The binder, an antibody Fv, covered a largely helical surface of a replicative helicase loader/inhibitor from Neobacillus drentensis. The patch ran from the N-terminus along the first helix, where charged side chains flanked an exposed phenylalanine, and spread onto neighbouring helices. All structures and binding effects described here were computed, and none was measured in an experiment.

Target sequence: MIKRETFALLTRITVFYDQFEVNQEKVNLWHEVLREYPLTEIQGNLLTFVRNSSYPPKLAELIACDNRMKRVPTWRKPGIQPPS

Starting binder: VH: DVQLQESGPSLVKPSQTLSLTCSVTGDSISRNFWSWIRKFPGNRLEYMGFVLYEGATHYNPSLKSRISITRDTSKNQYYLDLNSVTTEDTATYYCANGRLEYWGQGTLVTVSA VL: DIVLTQSPATLSVTPGNSVSLSCRASQSVDDDLHWYQQKSHESPRLLIKYASTLESGIPSRFSGSGSGTDFTLSINSVETEDFGMYFCQQDDDILATFGGGTKLEIK

Folding the sequences together gives this model.
């Protein structure tokens, strides 16, 4: 996603959680990771997250939506395409 | 299939408010975020600002005291208001999506006494 | 305040020849640099995204290269429909900025 999209995502989190703050430093740092992801994927993860939490998400909780399923990483498969 | 179309007056007097409408078809404006851009005589492009799908806005600091971007989700439209215009605000005004992939045709607004 | 400087301002070319257009950023924008074409009385048309990715429906004679501060748009075998203005645009900031443009005209 582009940095404008990261700003849009973080602003949307503030609508769900009053304690979540957005500033330029947070946008920049979250974008360094989120640039690799489409906005639509992460927004979908946010909508799933907000159903089950009264606290705002950490960055990792939006990226690793399947992290709750506990997977053993493989050392040589970071570029393998998921079945589509 | 997303289409954007600007509408509004082509002539505005100095010190007045420039007001434009962007009509969006093929998507709901509540599911995206939307931009205003202008092109001055001499081909200089300026990104003016955007409105988010929950109504929050972000403006170019050069315009922040004069610019307002609003929306009406029931009409599937969003708006530009630029206050206290001068002849330096003469430009072609474009609406576009947040990623700048879909642009309206543009509307020339001349600020003249 | 990321400034994009395009050169040359005007480029005259005979159809069938190849050209390269330059865009230089005042600071690194990584690969968050995009290219647009704008013909007379038309809106900008996205050609290249992320420095080098061709937008769907754009002819393969267009290509982009570069990263960081120096970027190039190349047109291989220019066709008559390619004449017009070309702009670079950055997304490394929340607010986009645009280059001053390069006019591609018939020689």
């Amino acid at each position: 996603m582009i940095k404008r999209e990261t700003f849009a995502l973080l602003t949307r989190i503030t609508v769900f959680y009053d304690q979540f703050e957005v500033n330029q430093e947070k946008v920049n740092l979250w974008h360094e990771v989120l640039r690799e992801y489409p906005l639509t994927e992460i927004q979908g993860n946010l909508l799933t997250f907000v159903r089950n939490s009264s606290y705002p998400p950490k960055l990792a909780e939006l990226i690793a939506c399947d992290n709750r399923m506990k997977r053993v990483p493989t050392w040589r498969k970071p570029g393998i395409q998921p079945p589509s | 299939d997303v289409q954007l179309q600007e509408s509004g007056p082509s002539l505005v007097k100095p010190s007045q408010t420039l007001s434009l409408t962007c009509s969006v078809t093929g998507d709901s404006i509540s599911r995206n975020f939307w931009s205003w851009i202008r092109k001055f005589p001499g081909n200089r492009l300026e990104y003016m600002g955007f409105v988010l799908y929950e109504g929050a806005t972000h403006y170019n600091p050069s315009l922040k005291s004069r610019i307002s971007i609003t929306r009406d989700t029931s009409k599937n439209q969003y708006y530009l208001d630029l206050n206290s215009v001068t002849t330096e605000d003469t430009a072609t005004y474009y609406c576009a999506n947040g990623r700048l992939e879909y642009w309206g045709q543009g509307t020339l607004v001349t600020v003249s006494a | 305040d990321i400034v994009l400087t395009q050169s040359p301002a005007t480029l005259s070319v005979t159809p069938g020849n190849s050209v390269s257009l330059s865009c230089r950023a005042s600071q690194s924008v990584d690969d968050d640099l995009h290219w647009y074409q704008q013909k007379s009385h038309e809106s900008p048309r996205l050609l290249i995204k992320y420095a080098s990715t061709l937008e769907s429906g754009i002819p393969s004679r267009f290509s982009g290269s570069g990263s960081g501060t120096d970027f190039t748009l190349s047109i291989n075998s220019v066709e008559t429909e390619d004449f017009g203005m070309y702009f670079c645009q950055q997304d490394d900031d929340i607010l986009a900025t645009f280059g001053g443009g390069t006019k591609l005209e018939i020689k």

HC and LC mark the binder's heavy and light chains, and residues with neither label belong to the target. Numbering is sequential along each chain, not by an antibody scheme. Each trial mutated the parent sequence, meaning the best design up to that point.

## Trial 1: HC R99F, LC L95P

Predicted binding after HC R99F and LC L95P deteriorated sharply. In HC CDR3, phenylalanine still lay against target E5 but could not replace arginine's salt bridge. The LC proline gave up a marginal contact with R4. The pose also shifted, and LC D30 and LC D32 lost their salt bridges to R35.

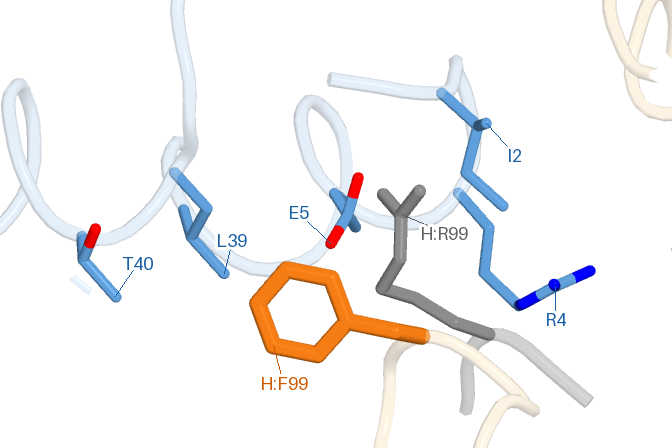
HC R99F near target I2, R4 and E5, with the old side chain gray, the new one orange and target residues blue. Each close-up shows one of several predicted models, with close polar atoms joined by dashes; the text follows the consensus of the predictions, so the two can differ.

## Trial 2: HC H58Q

HC H58Q appeared neutral in the prediction. Glutamine rested against target F7 as histidine had, suggesting that this CDR2 position did not need a ring. The parent sequence was kept.

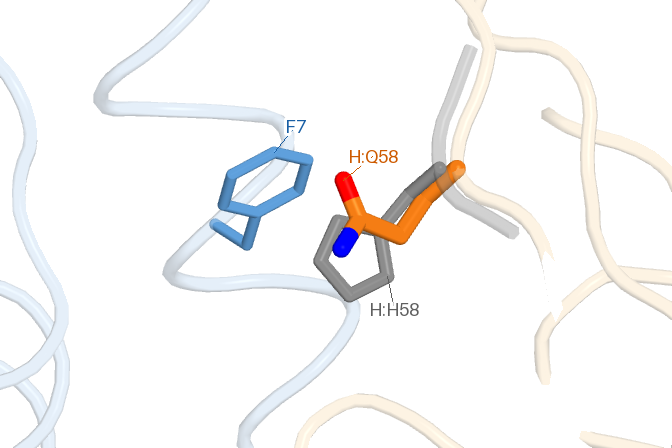
HC H58Q beside target F7.

## Trial 3: LC Y50V

Relative to the parent sequence, LC Y50V kept predicted affinity near baseline. The CDR2 tyrosine had leaned on target I2, while the shorter valine made no lasting contact. That contact seemed dispensable, but the mutation was not adopted.

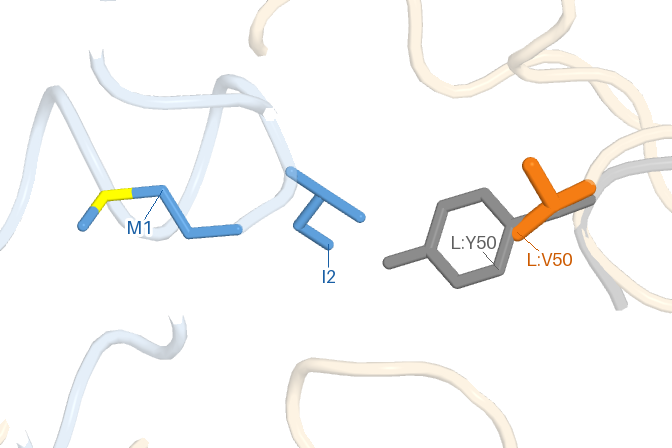
LC Y50V near target M1 and I2.

## Trial 4: HC G98L, HC L100D, LC D91A

Modelled binding after HC G98L, HC L100D and LC D91A deteriorated severely. All three CDR3 positions had bordered target R4: HC G98 through a backbone hydrogen bond, HC L100 marginally, and LC D91 through a salt bridge. No reliable complex emerged, so disruption around R4 was a plausible but unconfirmed cause.

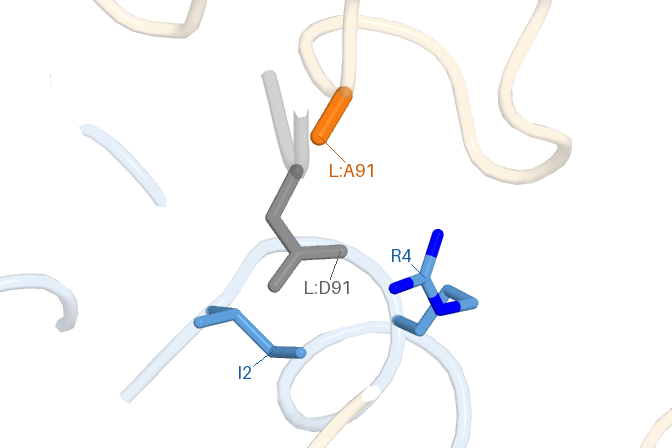
LC D91A with target I2 and R4.

## Trial 5: HC Y53R, LC D92P

In the model, HC Y53R with LC D92P appeared to compromise binding. The HC CDR2 tyrosine had lain against target R12. Arginine kept its hydrogen bond to Q43 but brought positive charge next to R12, a likely source of repulsion. LC P92 preserved the backbone hydrogen bond to K3, though it may have carried a cost of its own.

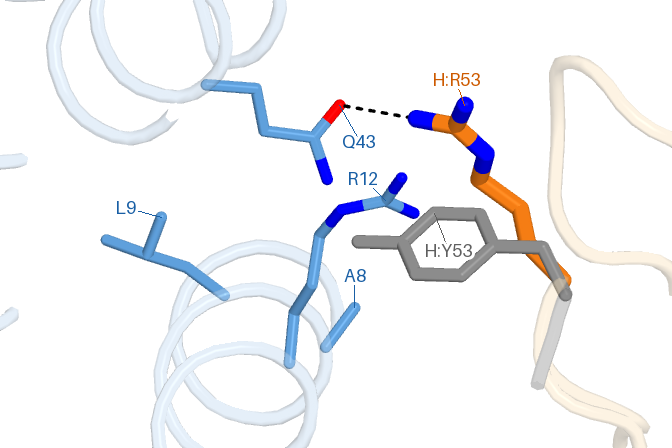
HC Y53R near target A8, R12 and Q43.

## Trial 6: LC D91L, LC I94P

LC D91L and LC I94P lowered predicted affinity far below that of the parent sequence. Leucine could not replace the salt bridge to target R4. LC I94 had nestled against K3, F7 and V27 and hydrogen-bonded to R4 through its backbone, which proline, rigid and lacking an amide hydrogen, might not reproduce. The pose was too uncertain to check either idea.

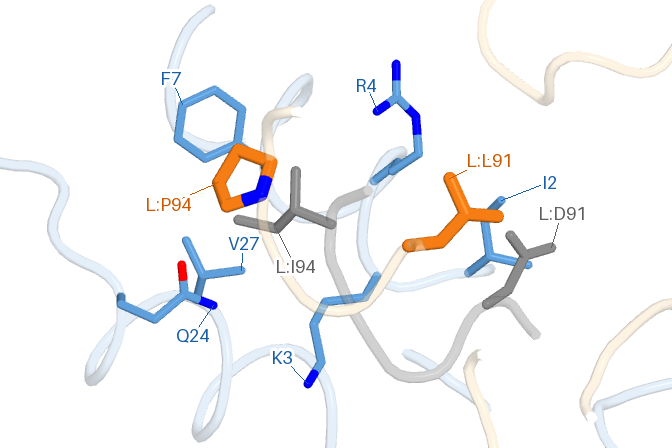
LC I94P and LC D91L with target I2, K3, R4, F7 and V27.

## Trial 7: HC F33K, LC A96E

Computed binding after HC F33K and LC A96E fell steeply. The HC CDR1 phenylalanine had covered target R4 and E5, whereas LC A96 only grazed R4. Placing charges in this close-fitting region may have been costly, but the model found no dependable pose.

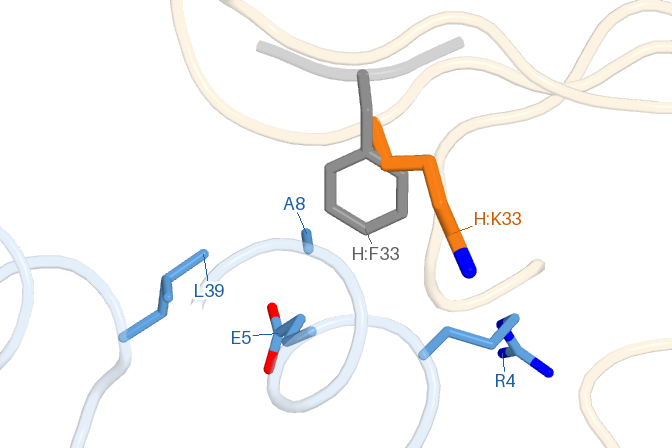
HC F33K with target R4, E5 and A8.

## Trial 8: HC R99F

HC R99F alone appeared to weaken predicted binding. Phenylalanine settled against target I2, and the salt bridge to E5 was lost, suggesting that the charge pair was worth more than the hydrophobic contact. The drop was smaller than in trial 1, implying that LC L95P had added harm there.

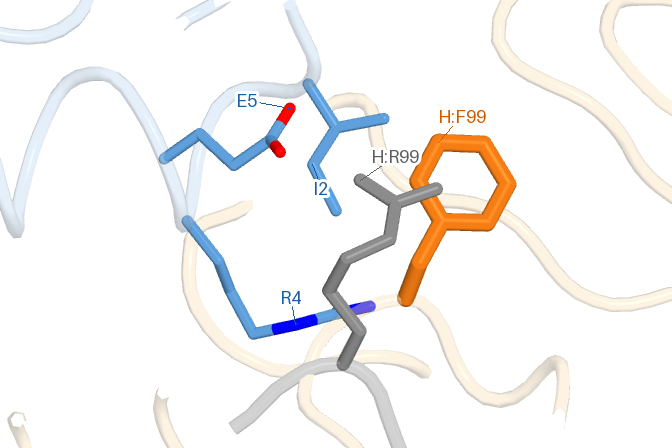
HC R99F with target I2, R4 and E5.

## Trial 9: HC G98N, LC D30R

HC G98N and LC D30R raised predicted affinity above the parent sequence. Asparagine kept the backbone hydrogen bond to target R4 and added side-chain hydrogen bonds to R4 and E5. In LC CDR1, aspartate had paired with R35 but sat close to the like-charged E32. Arginine reversed this, bridging to E32 and lying along R35, despite the positive charges of R35 and K3. Either mutation could have driven the gain, and both entered the parent sequence.

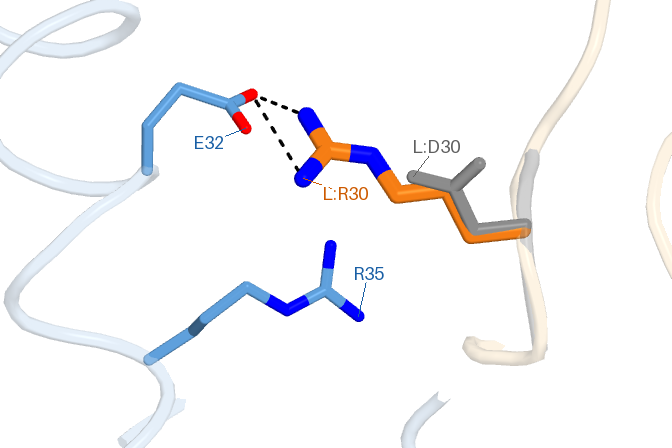
LC D30R with target E32 and R35, the old binder overlaid on the new pose.

## Trial 10: LC D32Q, LC D91E

Predicted binding after LC D32Q and LC D91E declined. Neutral glutamine reduced a salt bridge with target R35 to a glancing contact, the most evident loss. The longer LC E91 retained the R4 salt bridge and the I2 contact. Around it, R4 lost a hydrogen bond from HC N98 and gained one from HC Y47.

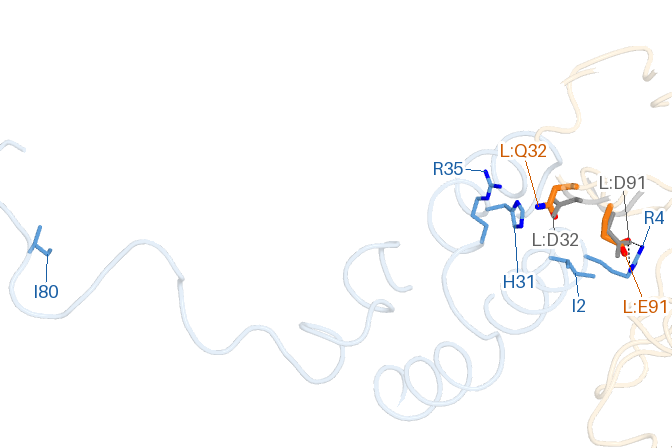
LC D91E and LC D32Q with target I2, R4 and R35.

## Trial 11: LC R30F, LC D93Y

LC R30F with LC D93Y appeared to impair binding in the model. Phenylalanine still lay along target R35 but forfeited the E32 salt bridge, while LC position 93 stayed peripheral. LC D92 gained salt bridges to K3 and R35 as LC D31 lost its own to R35, an exchange that apparently did not compensate.

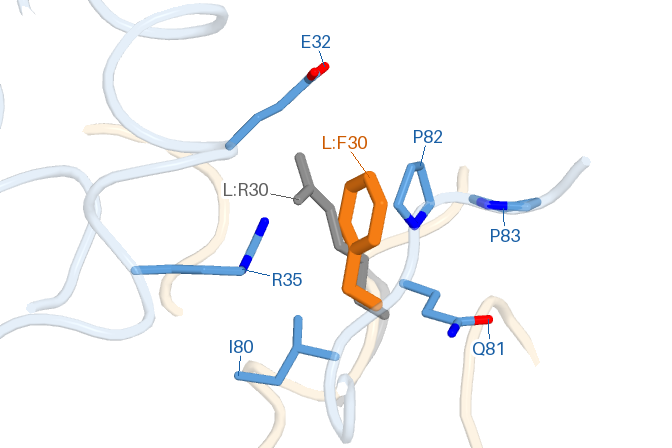
LC R30F beside target E32 and R35.

## Trial 12: HC L52F

Against the parent sequence, HC L52F raised expected affinity. Leucine had covered target A8 and T11, and phenylalanine also reached F7. Neighbouring contacts rearranged, with HC F33 meeting L39 in place of R4. Fuller coverage of this uncharged stretch of helix probably helped, and the mutation was carried forward.

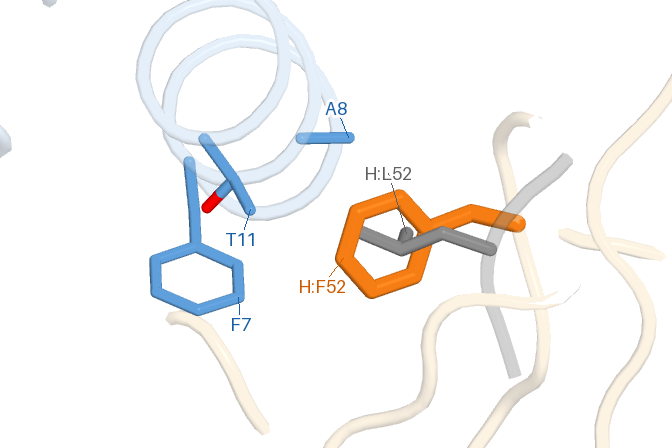
HC L52F against target F7, A8 and T11.

## Trial 13: HC R31G, HC F52V, HC H58Q

Modelled binding after HC R31G, HC F52V and HC H58Q improved. The CDR1 arginine had made no persistent contact, and glycine brushed target L39, T40 and Q43. Valine still reached F7, A8 and T11, so that coverage did not require an aromatic ring. HC Q58 stayed on F7, HC F33 returned to R4, and HC E54 gained contact with R12 and V15. No single mutation could be credited, and all three joined the parent sequence.

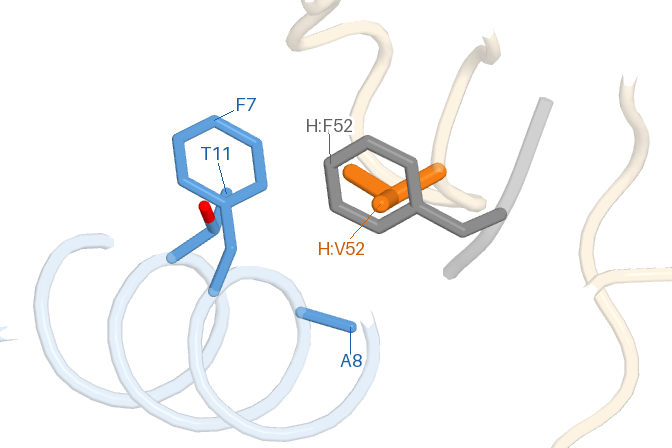
HC F52V against target F7, A8 and T11.

## Trial 14: HC G31S, LC R30Y, LC K49R

HC G31S, LC R30Y and LC K49R together appeared to compromise predicted binding badly. Tyrosine, like phenylalanine earlier, kept the contact with target R35 but lost the E32 salt bridge. Serine lost glycine's light contacts, and LC framework position 49 stayed off the target. HC V52 also left T11, so the damage may have had several sources.

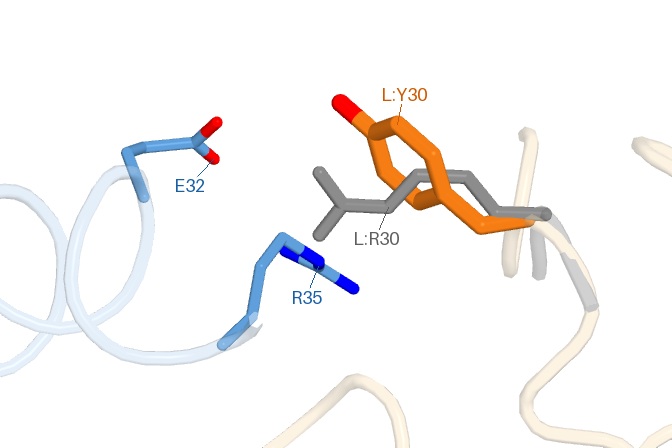
LC R30Y beside target E32 and R35.

## Trial 15: LC H34R

With the parent sequence as baseline, LC H34R left predicted affinity about level. The CDR1 histidine had made no stable contact, and arginine only skimmed target I2, which offered its charge no partner. It was not adopted.

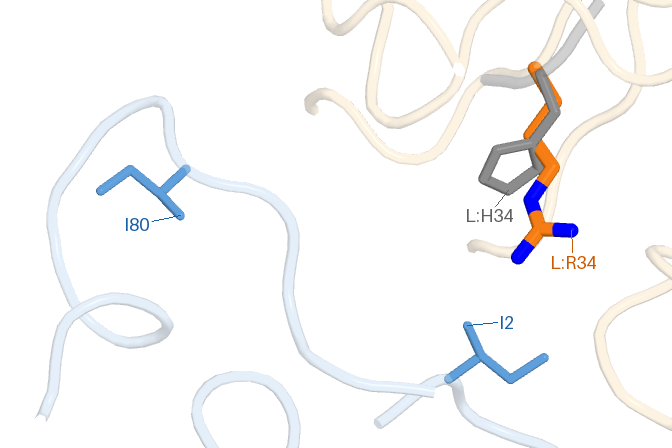
LC H34R near target I2 and I80.

## Final design

The best design came from trial 13 and carried HC R31G, HC L52V, HC H58Q, HC G98N and LC D30R. It was predicted to bind far better than the starting binder, with a confidently modelled interface.

Final sequence: VH: DVQLQESGPSLVKPSQTLSLTCSVTGDSISGNFWSWIRKFPGNRLEYMGFVVYEGATQYNPSLKSRISITRDTSKNQYYLDLNSVTTEDTATYYCANNRLEYWGQGTLVTVSA VL: DIVLTQSPATLSVTPGNSVSLSCRASQSVRDDLHWYQQKSHESPRLLIKYASTLESGIPSRFSGSGSGTDFTLSINSVETEDFGMYFCQQDDDILATFGGGTKLEIK

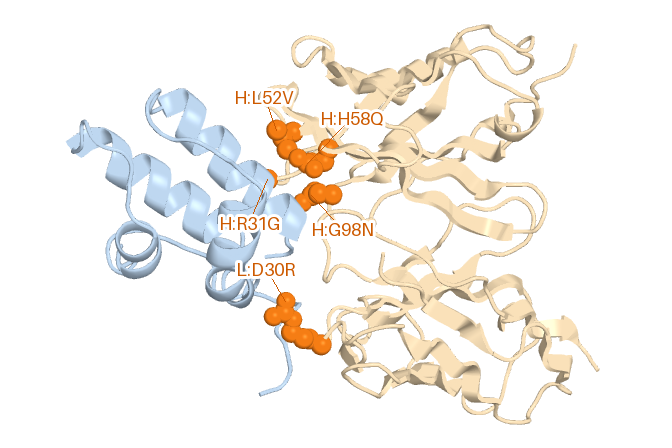
The final complex, with the target pale blue, the binder pale orange and side chains that differ from the start as orange spheres.

## What the target wants

The predictions favored a polar network around target R4 and E5: an acid at LC 91, arginine at HC 99, asparagine at HC 98, and a backbone hydrogen bond from LC I94. Around it, they favored hydrophobic cover of the first helix by HC F33, HC F50, LC I94 and phenylalanine or valine at HC 52. Farther out, the preferred charges were complementary, with LC R30 facing E32, LC D32 facing R35, and HC E54 facing R12. HC 58, LC 50 and LC 34 tolerated the substitutions tried.

The predictions argued against trading salt bridges for aromatic contacts, removing the acid at LC 91 or LC 32, placing charge at HC 33 or positive charge beside R12, and putting proline in LC CDR3. Apart from HC R99F, these warnings came from combined mutations, so their individual costs remained uncertain.